Scientist: A lone cysteine sits among the leucines and valines of a helical site on our target, the copper chaperone CopZ from Flavobacterium.

The target is: MTTTLSVQNLKCGGCAHTITQQLRAMEALQNVIVDLQQGTVSVTYQNESDLENITQKLKKMGYPVRGEANTLSDQAHSLVSCVMGKLAR

The starting minibinder is: SLRRFLERAIRILDRILEMEDAREAARRAARIFRRLSRRASNPEAKRWAELLSATHETVSEMEMPSEELMRRMFELVTEILKEKMRERLRELDQ

Structure prediction before any mutation:
């Protein structure tokens, strides 16, 4: 199954690196594509429960899906995630 | 007012950036802005204070391989927040 998620707070190459690295570490995922221009994350997975796990992980990194609450905690985590991605390169 | 809050917040961050211990600087920033968020009457200023507090708390809680990487993380996060506030100040001047 392949789903494209529109996410919030996705603004920089550091964000894309962090999302790619963290999602590819999940055993349930077969493919991950991050599109900064569209603000999307496309994932290939096996089960509907995997999609819920992927969405939760994105929120924990600060990238809630469009339609979910975008709290100040989410925005704080996304900024730190972005900087971590920049420093890792 | 929002302008006065943003100007004060930037000055606070400039002083915090001078601290040698980056983790303690981040903890101090988190505490200062948490207190300011509880006292703020302007809703946007309150949201800024909450963001500044949450972001520096997140930094202070990170496990980093070295003090140098903690310092770089703290400085980059703080400079990004300062620039966002400067951008907001420029909007207010219109």
């Amino acid at each position: 199954m392949t789903t494209t998620l529109s996410v919030q707070n996705l603004k920089c190459g550091g964000c894309a690196h962090t999302i790619t690295q963290q999602l590819r570490a999940m055993e349930a995922l077969q493919n991950v594509i991050v599109d900064l221009q569209q603000g999307t994350v496309s994932v290939t997975y096996q089960n509907e429960s995997d999609l819920e796990n992927i969405t939760q992980k994105l929120k924990k990194m600060g990238y809630p899906v469009r339609g979910e609450a975008n709290t100040l905690s989410d925005q704080a985590h996304s900024l730190v995630s972005c900087v971590m991605g920049k420093l890792a390169r | 007012s929002l302008r006065r809050f943003l100007e004060r917040a930037i000055r606070i961050l400039d002083r915090i950036l001078e601290m040698e211990d980056a983790r303690e600087a981040a903890r101090r920033a988190a505490r200062i802005f948490r207190r300011l968020s509880r006292r703020a009457s302007n809703p946007e200023a309150k949201r800024w204070a909450e963001l500044l507090s949450a972001t520096h708390e997140t930094v202070s809680e990170m496990e980093m391989p070295s003090e140098e990487l903690m310092r770089r993380m703290f400085e980059l996060v703080t400079e990004i927040l300062k620039e966002k506030m400067r951008e907001r100040l420029r909007e207010l001047d219109q």

Colleague: Its third and fourth helices face that site. Every structure and outcome here is computed rather than measured.

Scientist: The binder's Ala54, in helix 3, grazes target Ala76. Would changing alanine 54 to serine strengthen binding?

Colleague: No, predicted binding stays about the same. Serine also just brushes Ala76, so its hydroxyl seems to add little. We keep alanine.

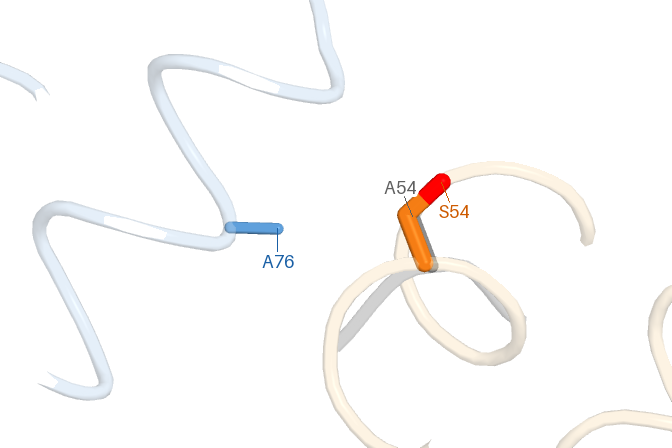
Alanine 54 to serine beside target Ala76, with the old side chain gray, the new one orange and target residues blue. These views use one predicted model apiece and draw its polar contacts as dashes; the text goes by what most predictions agree on, which may be fewer bonds.

Scientist: Our Val77, in helix 4, rests against target Val83. What is your estimate for valine 77 to leucine?

Colleague: It strengthens binding, by this estimate, giving the best design so far. Leucine still meets Val83, but the pose shifts: our Leu51 reaches target Leu79, and our Leu76 and Ile80 reach target Lys86. The longer side chain may seat the helices more snugly.

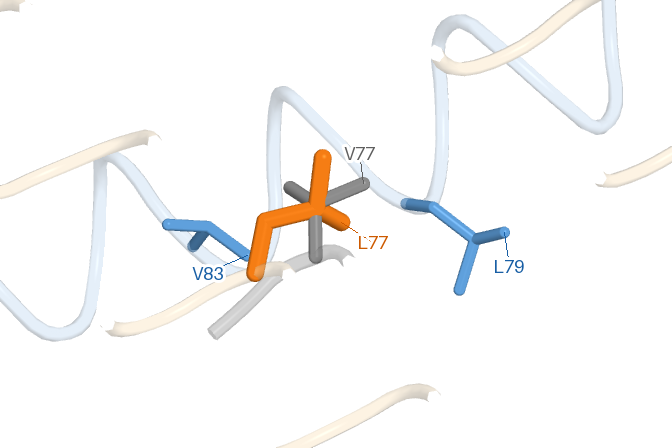
Valine 77 to leucine, with target Leu79 and Val83.

Scientist: Our Thr58, in helix 3, now touches target His77 and Val80. Should we expect improvement from threonine 58 to isoleucine?

Colleague: Yes, improvement is expected, and we carry it forward. Isoleucine keeps those partners and adds target Ala76, while nearby contacts rearrange. Replacing a hydroxyl with hydrocarbon probably suits this largely nonpolar patch.

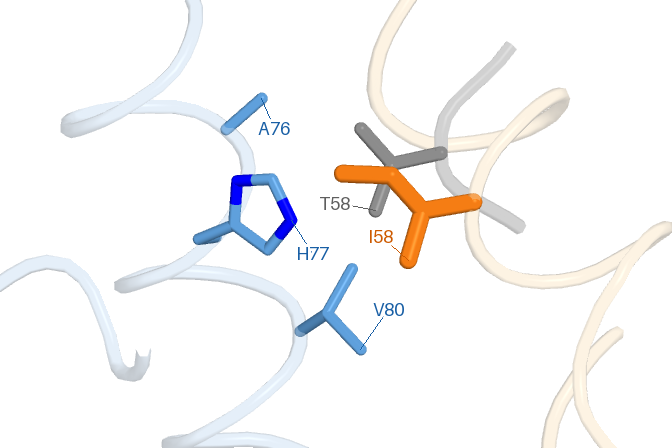
Threonine 58 to isoleucine, with target Ala76, His77 and Val80.

Scientist: In helix 4, our Met73 contacts target Val80, Val83, Met84 and Leu87, and our Ile80 contacts Lys86. Does changing methionine 73 and isoleucine 80 both to phenylalanine reduce affinity?

Colleague: No, predicted affinity increases, making this the best design so far. Our Phe73 keeps methionine's partners, while Phe80 spans target Cys82, Val83 and Lys86. The broad rings may cover this surface more fully, though neither can be credited alone.

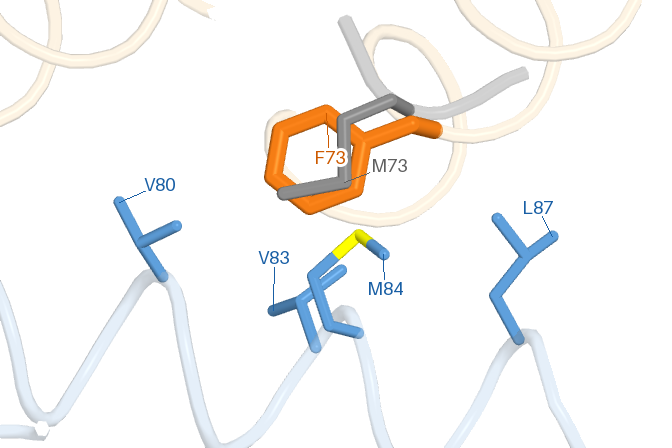
Methionine 73 to phenylalanine, with target Val80, Val83, Met84 and Leu87.

Scientist: Our Leu51, in helix 3, lies against target Leu72, Gln75, Ala76 and Leu79. Would leucine 51 to asparagine strengthen binding?

Colleague: No, it is predicted to weaken instead. Asparagine retains only Leu72, and its polar amide is probably a poor match for this greasy patch.

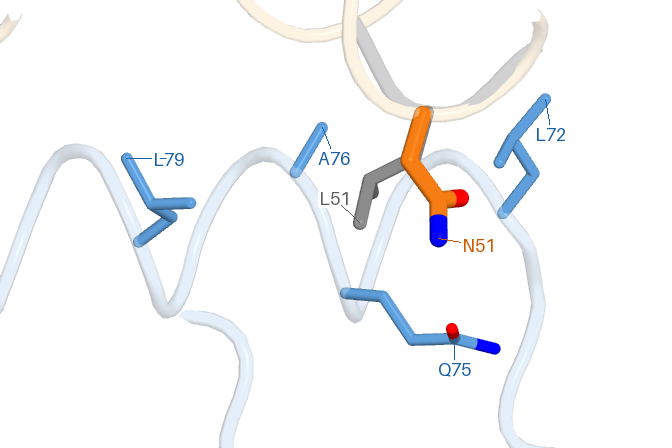
Leucine 51 to asparagine, with target Leu72, Gln75, Ala76 and Leu79.

Scientist: Starting again from leucine in that patch, how would you rate leucine 51 to phenylalanine?

Colleague: It weakens binding, by this estimate. The ring loses target Leu72, and our Phe80 leaves target Cys82 and Val83 for Leu79. Shape apparently matters here as well as hydrophobicity.

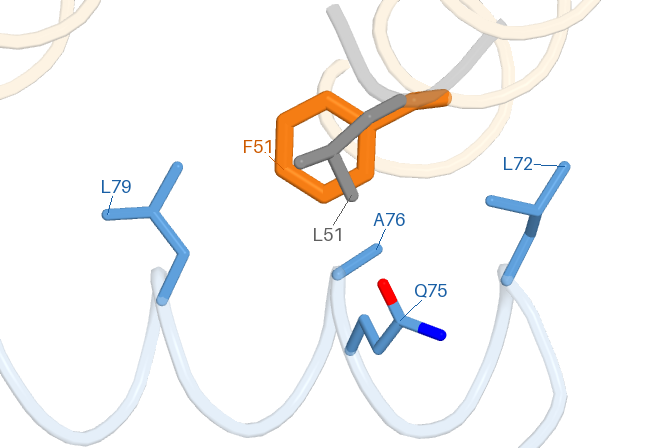
Leucine 51 to phenylalanine, with target Leu72, Gln75, Ala76 and Leu79.

Scientist: Our Ala54 now shares target Leu72 with Leu51. Should leucine 51 to glutamate, with alanine 54 to valine, improve the binder?

Colleague: No, expect a steep decline. Glutamate holds only Leu72, and valine merely skims target Ser73. Charge in a nonpolar patch is a plausible cause, but valine's bulk could contribute.

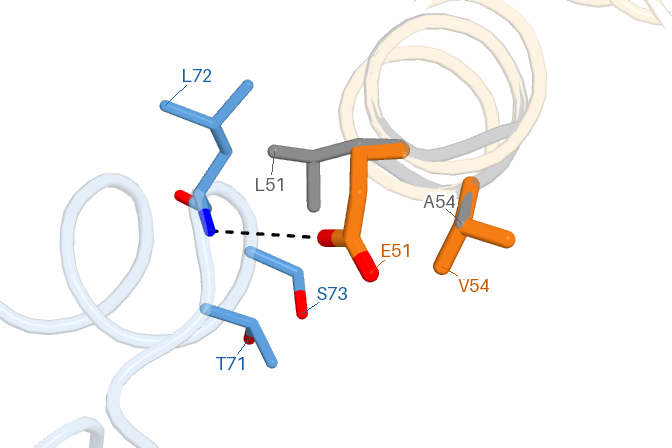
Leucine 51 to glutamate and alanine 54 to valine near target Thr71, Leu72 and Ser73, with the old binder laid onto the new pose.

Scientist: Our Phe73 covers target Val80, Val83, Met84 and Leu87, and our Leu76 meets Val83, Lys86 and Leu87. Does phenylalanine 73 to aspartate, with leucine 76 to tryptophan, reduce affinity?

Colleague: Yes, predicted affinity falls sharply. The binder cannot be placed reliably, so its contacts are unknown. Burying aspartate could be costly, or tryptophan could crowd the interface.

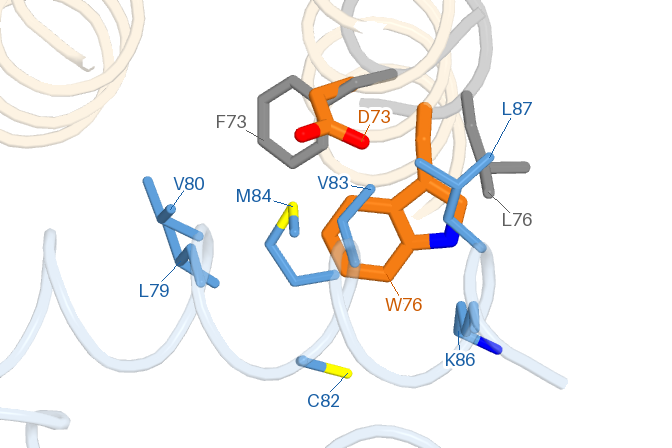
Phenylalanine 73 to aspartate and leucine 76 to tryptophan, laid onto the earlier pose near target Val80, Val83, Met84, Lys86 and Leu87.

Scientist: With the same target neighbors, would phenylalanine 73 to histidine strengthen binding?

Colleague: No, the prediction is weaker binding. Histidine keeps those partners and hydrogen-bonds to the backbone of target Val80 and Met84. That apparently fails to compensate for a smaller, more polar ring.

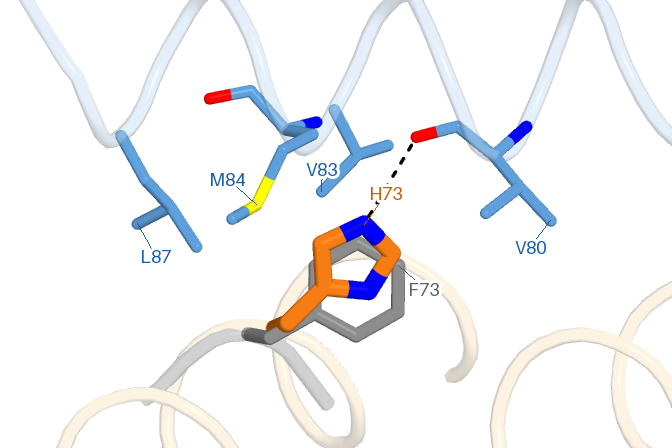
Phenylalanine 73 to histidine, with target Val80, Val83, Met84 and Leu87.

Scientist: Back at our Leu76, against target Val83, Lys86 and Leu87, what do you estimate for leucine 76 to isoleucine?

Colleague: It preserves binding, by this estimate. Isoleucine touches the same residues, suggesting that either branching pattern fits. Leucine stays.

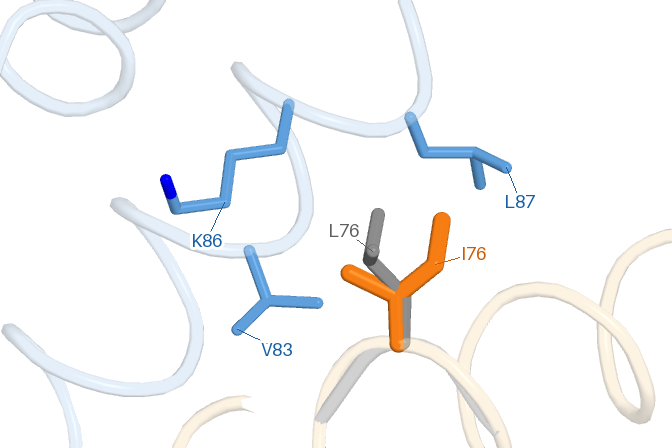
Leucine 76 to isoleucine, with target Val83, Lys86 and Leu87.

Scientist: Our Leu51 sits in the target's Leu72 patch, and our Leu77 on its Val83. Should we expect improvement from changing leucine 51 and leucine 77 both to lysine?

Colleague: No, expect a large decline. The binder adopts another pose, with Lys51 only grazing target Leu87, and Lys77 grazing Val80 and Met84. Charges probably disrupt the nonpolar face, though their separate effects are unknown.

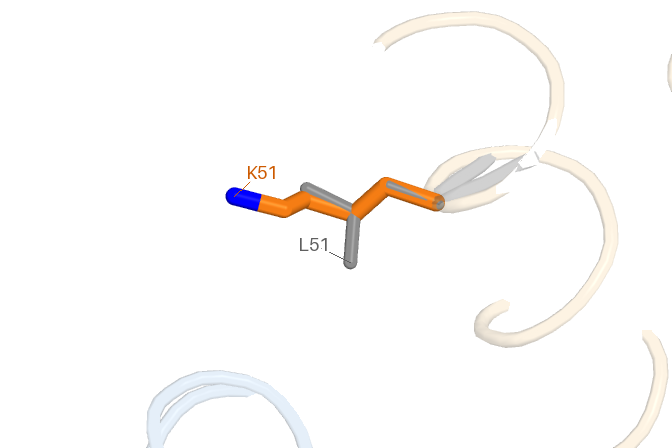
Leucine 51 to lysine, with the old binder laid onto the new pose and no target residue close enough to draw.

Scientist: In helix 4, our Leu69 touches target Leu87, and our Phe80 touches Cys82, Val83 and Lys86. Does leucine 69 to isoleucine, with phenylalanine 80 to aspartate, reduce affinity?

Colleague: No, predicted affinity holds steady. Isoleucine barely reaches Leu87, while aspartate keeps Val83 and forms a salt bridge with Lys86, which may offset the lost packing. Neither substitution is kept.

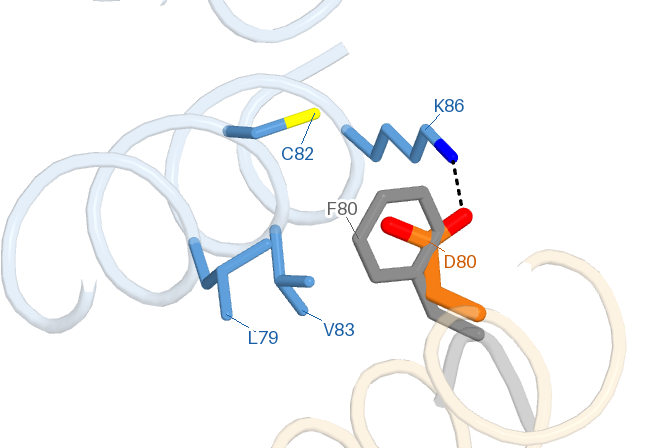
Phenylalanine 80 to aspartate, with target Leu79, Cys82, Val83 and Lys86.

Scientist: Our Met70, also in helix 4, has no consistent target contact. Would methionine 70 to phenylalanine strengthen binding?

Colleague: No, modelled binding stays about the same, presumably because the ring doesn't engage the target either.

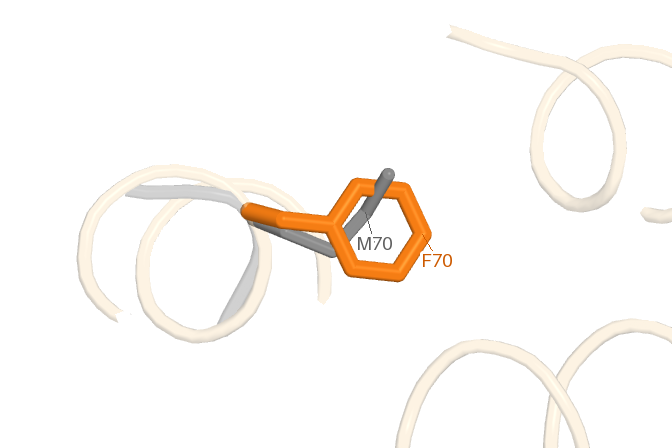
Methionine 70 to phenylalanine, with no target residue close enough to draw.

Scientist: Our Phe73 still lies on target Val80, Val83, Met84 and Leu87. What is your estimate for phenylalanine 73 to leucine?

Colleague: It weakens binding greatly, by this estimate. Leucine loses target Val80, as does our Met62, though other binder residues move onto it. Methionine, phenylalanine and histidine at 73 all reached Val80, so spanning this patch may matter more than hydrophobicity alone.

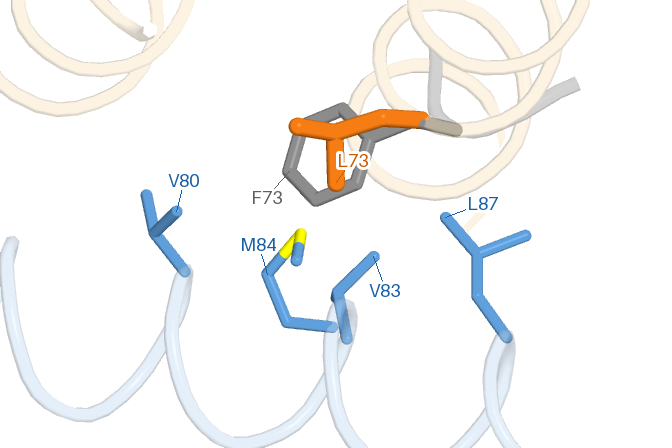
Phenylalanine 73 to leucine, with target Val80, Val83, Met84 and Leu87.

Scientist: Our Met62, in a loop, contacts target Val80 and Met84. Should methionine 62 to leucine improve the binder?

Colleague: No, expect no meaningful change. Leucine keeps the same partners, so a similarly sized nonpolar side chain seems sufficient.

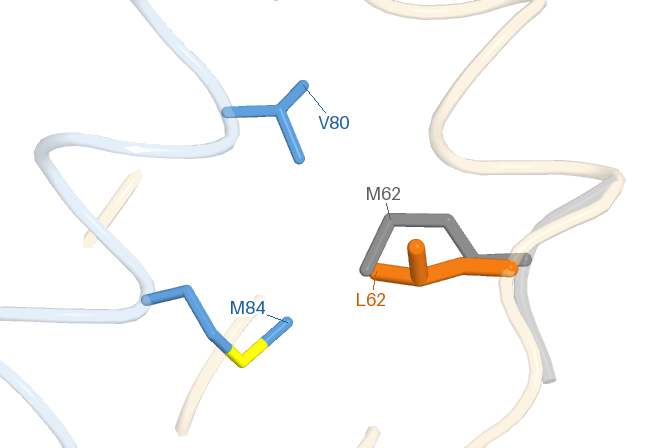
Methionine 62 to leucine, with target Val80 and Met84.

Scientist: Our Glu50, in helix 3, leans on target Leu72. Does glutamate 50 to methionine reduce affinity?

Colleague: No, computed affinity is steady. Methionine also rests on Leu72, suggesting that this contact depends little on charge.

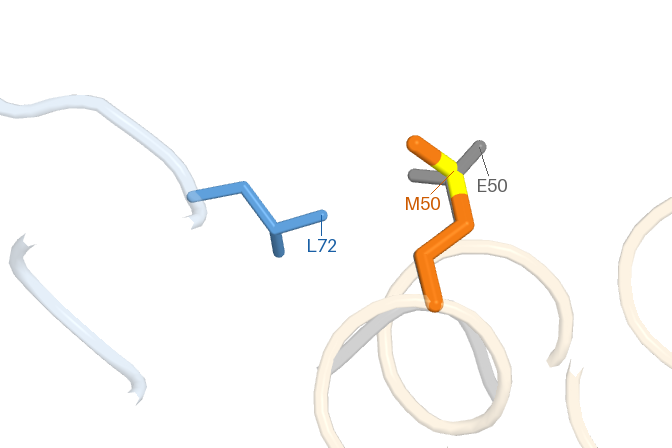
Glutamate 50 to methionine, with target Leu72.

Scientist: Which design comes out best overall?

Colleague: The one combining valine 77 to leucine, threonine 58 to isoleucine, and methionine 73 and isoleucine 80 to phenylalanine. It is predicted to bind far better than the start, with a confidently modelled interface.

Its sequence is: SLRRFLERAIRILDRILEMEDAREAARRAARIFRRLSRRASNPEAKRWAELLSATHEIVSEMEMPSEELMRRFFELLTEFLKEKMRERLRELDQ

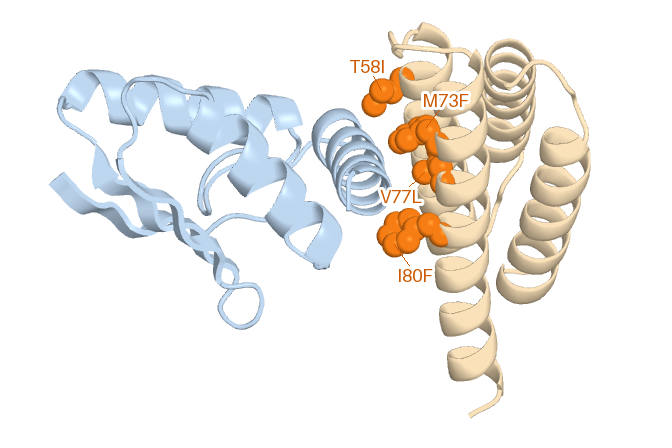
The final complex, with the target pale blue, the binder pale orange and the substituted side chains as orange spheres.

Scientist: So what does this target want from a binder?

Colleague: The predictions favor a nonpolar face shaped to its helical site. That means binder Leu51 against target Leu72, Ala76 and Leu79, Ile58 against Ala76, His77 and Val80, and Leu77 against Val83. They also favor Phe73 spanning target Val80, Val83, Met84 and Leu87.

Binder positions 62 and 76 accept similar nonpolar side chains, and 50 and 70 seem permissive. Position 80 carries phenylalanine, but tolerated aspartate beside target Lys86 in a paired substitution.

The predictions argue against asparagine or phenylalanine at binder position 51, and histidine or leucine at 73. Charges at 51, 73 and 77 also look risky, although each appeared only alongside another substitution.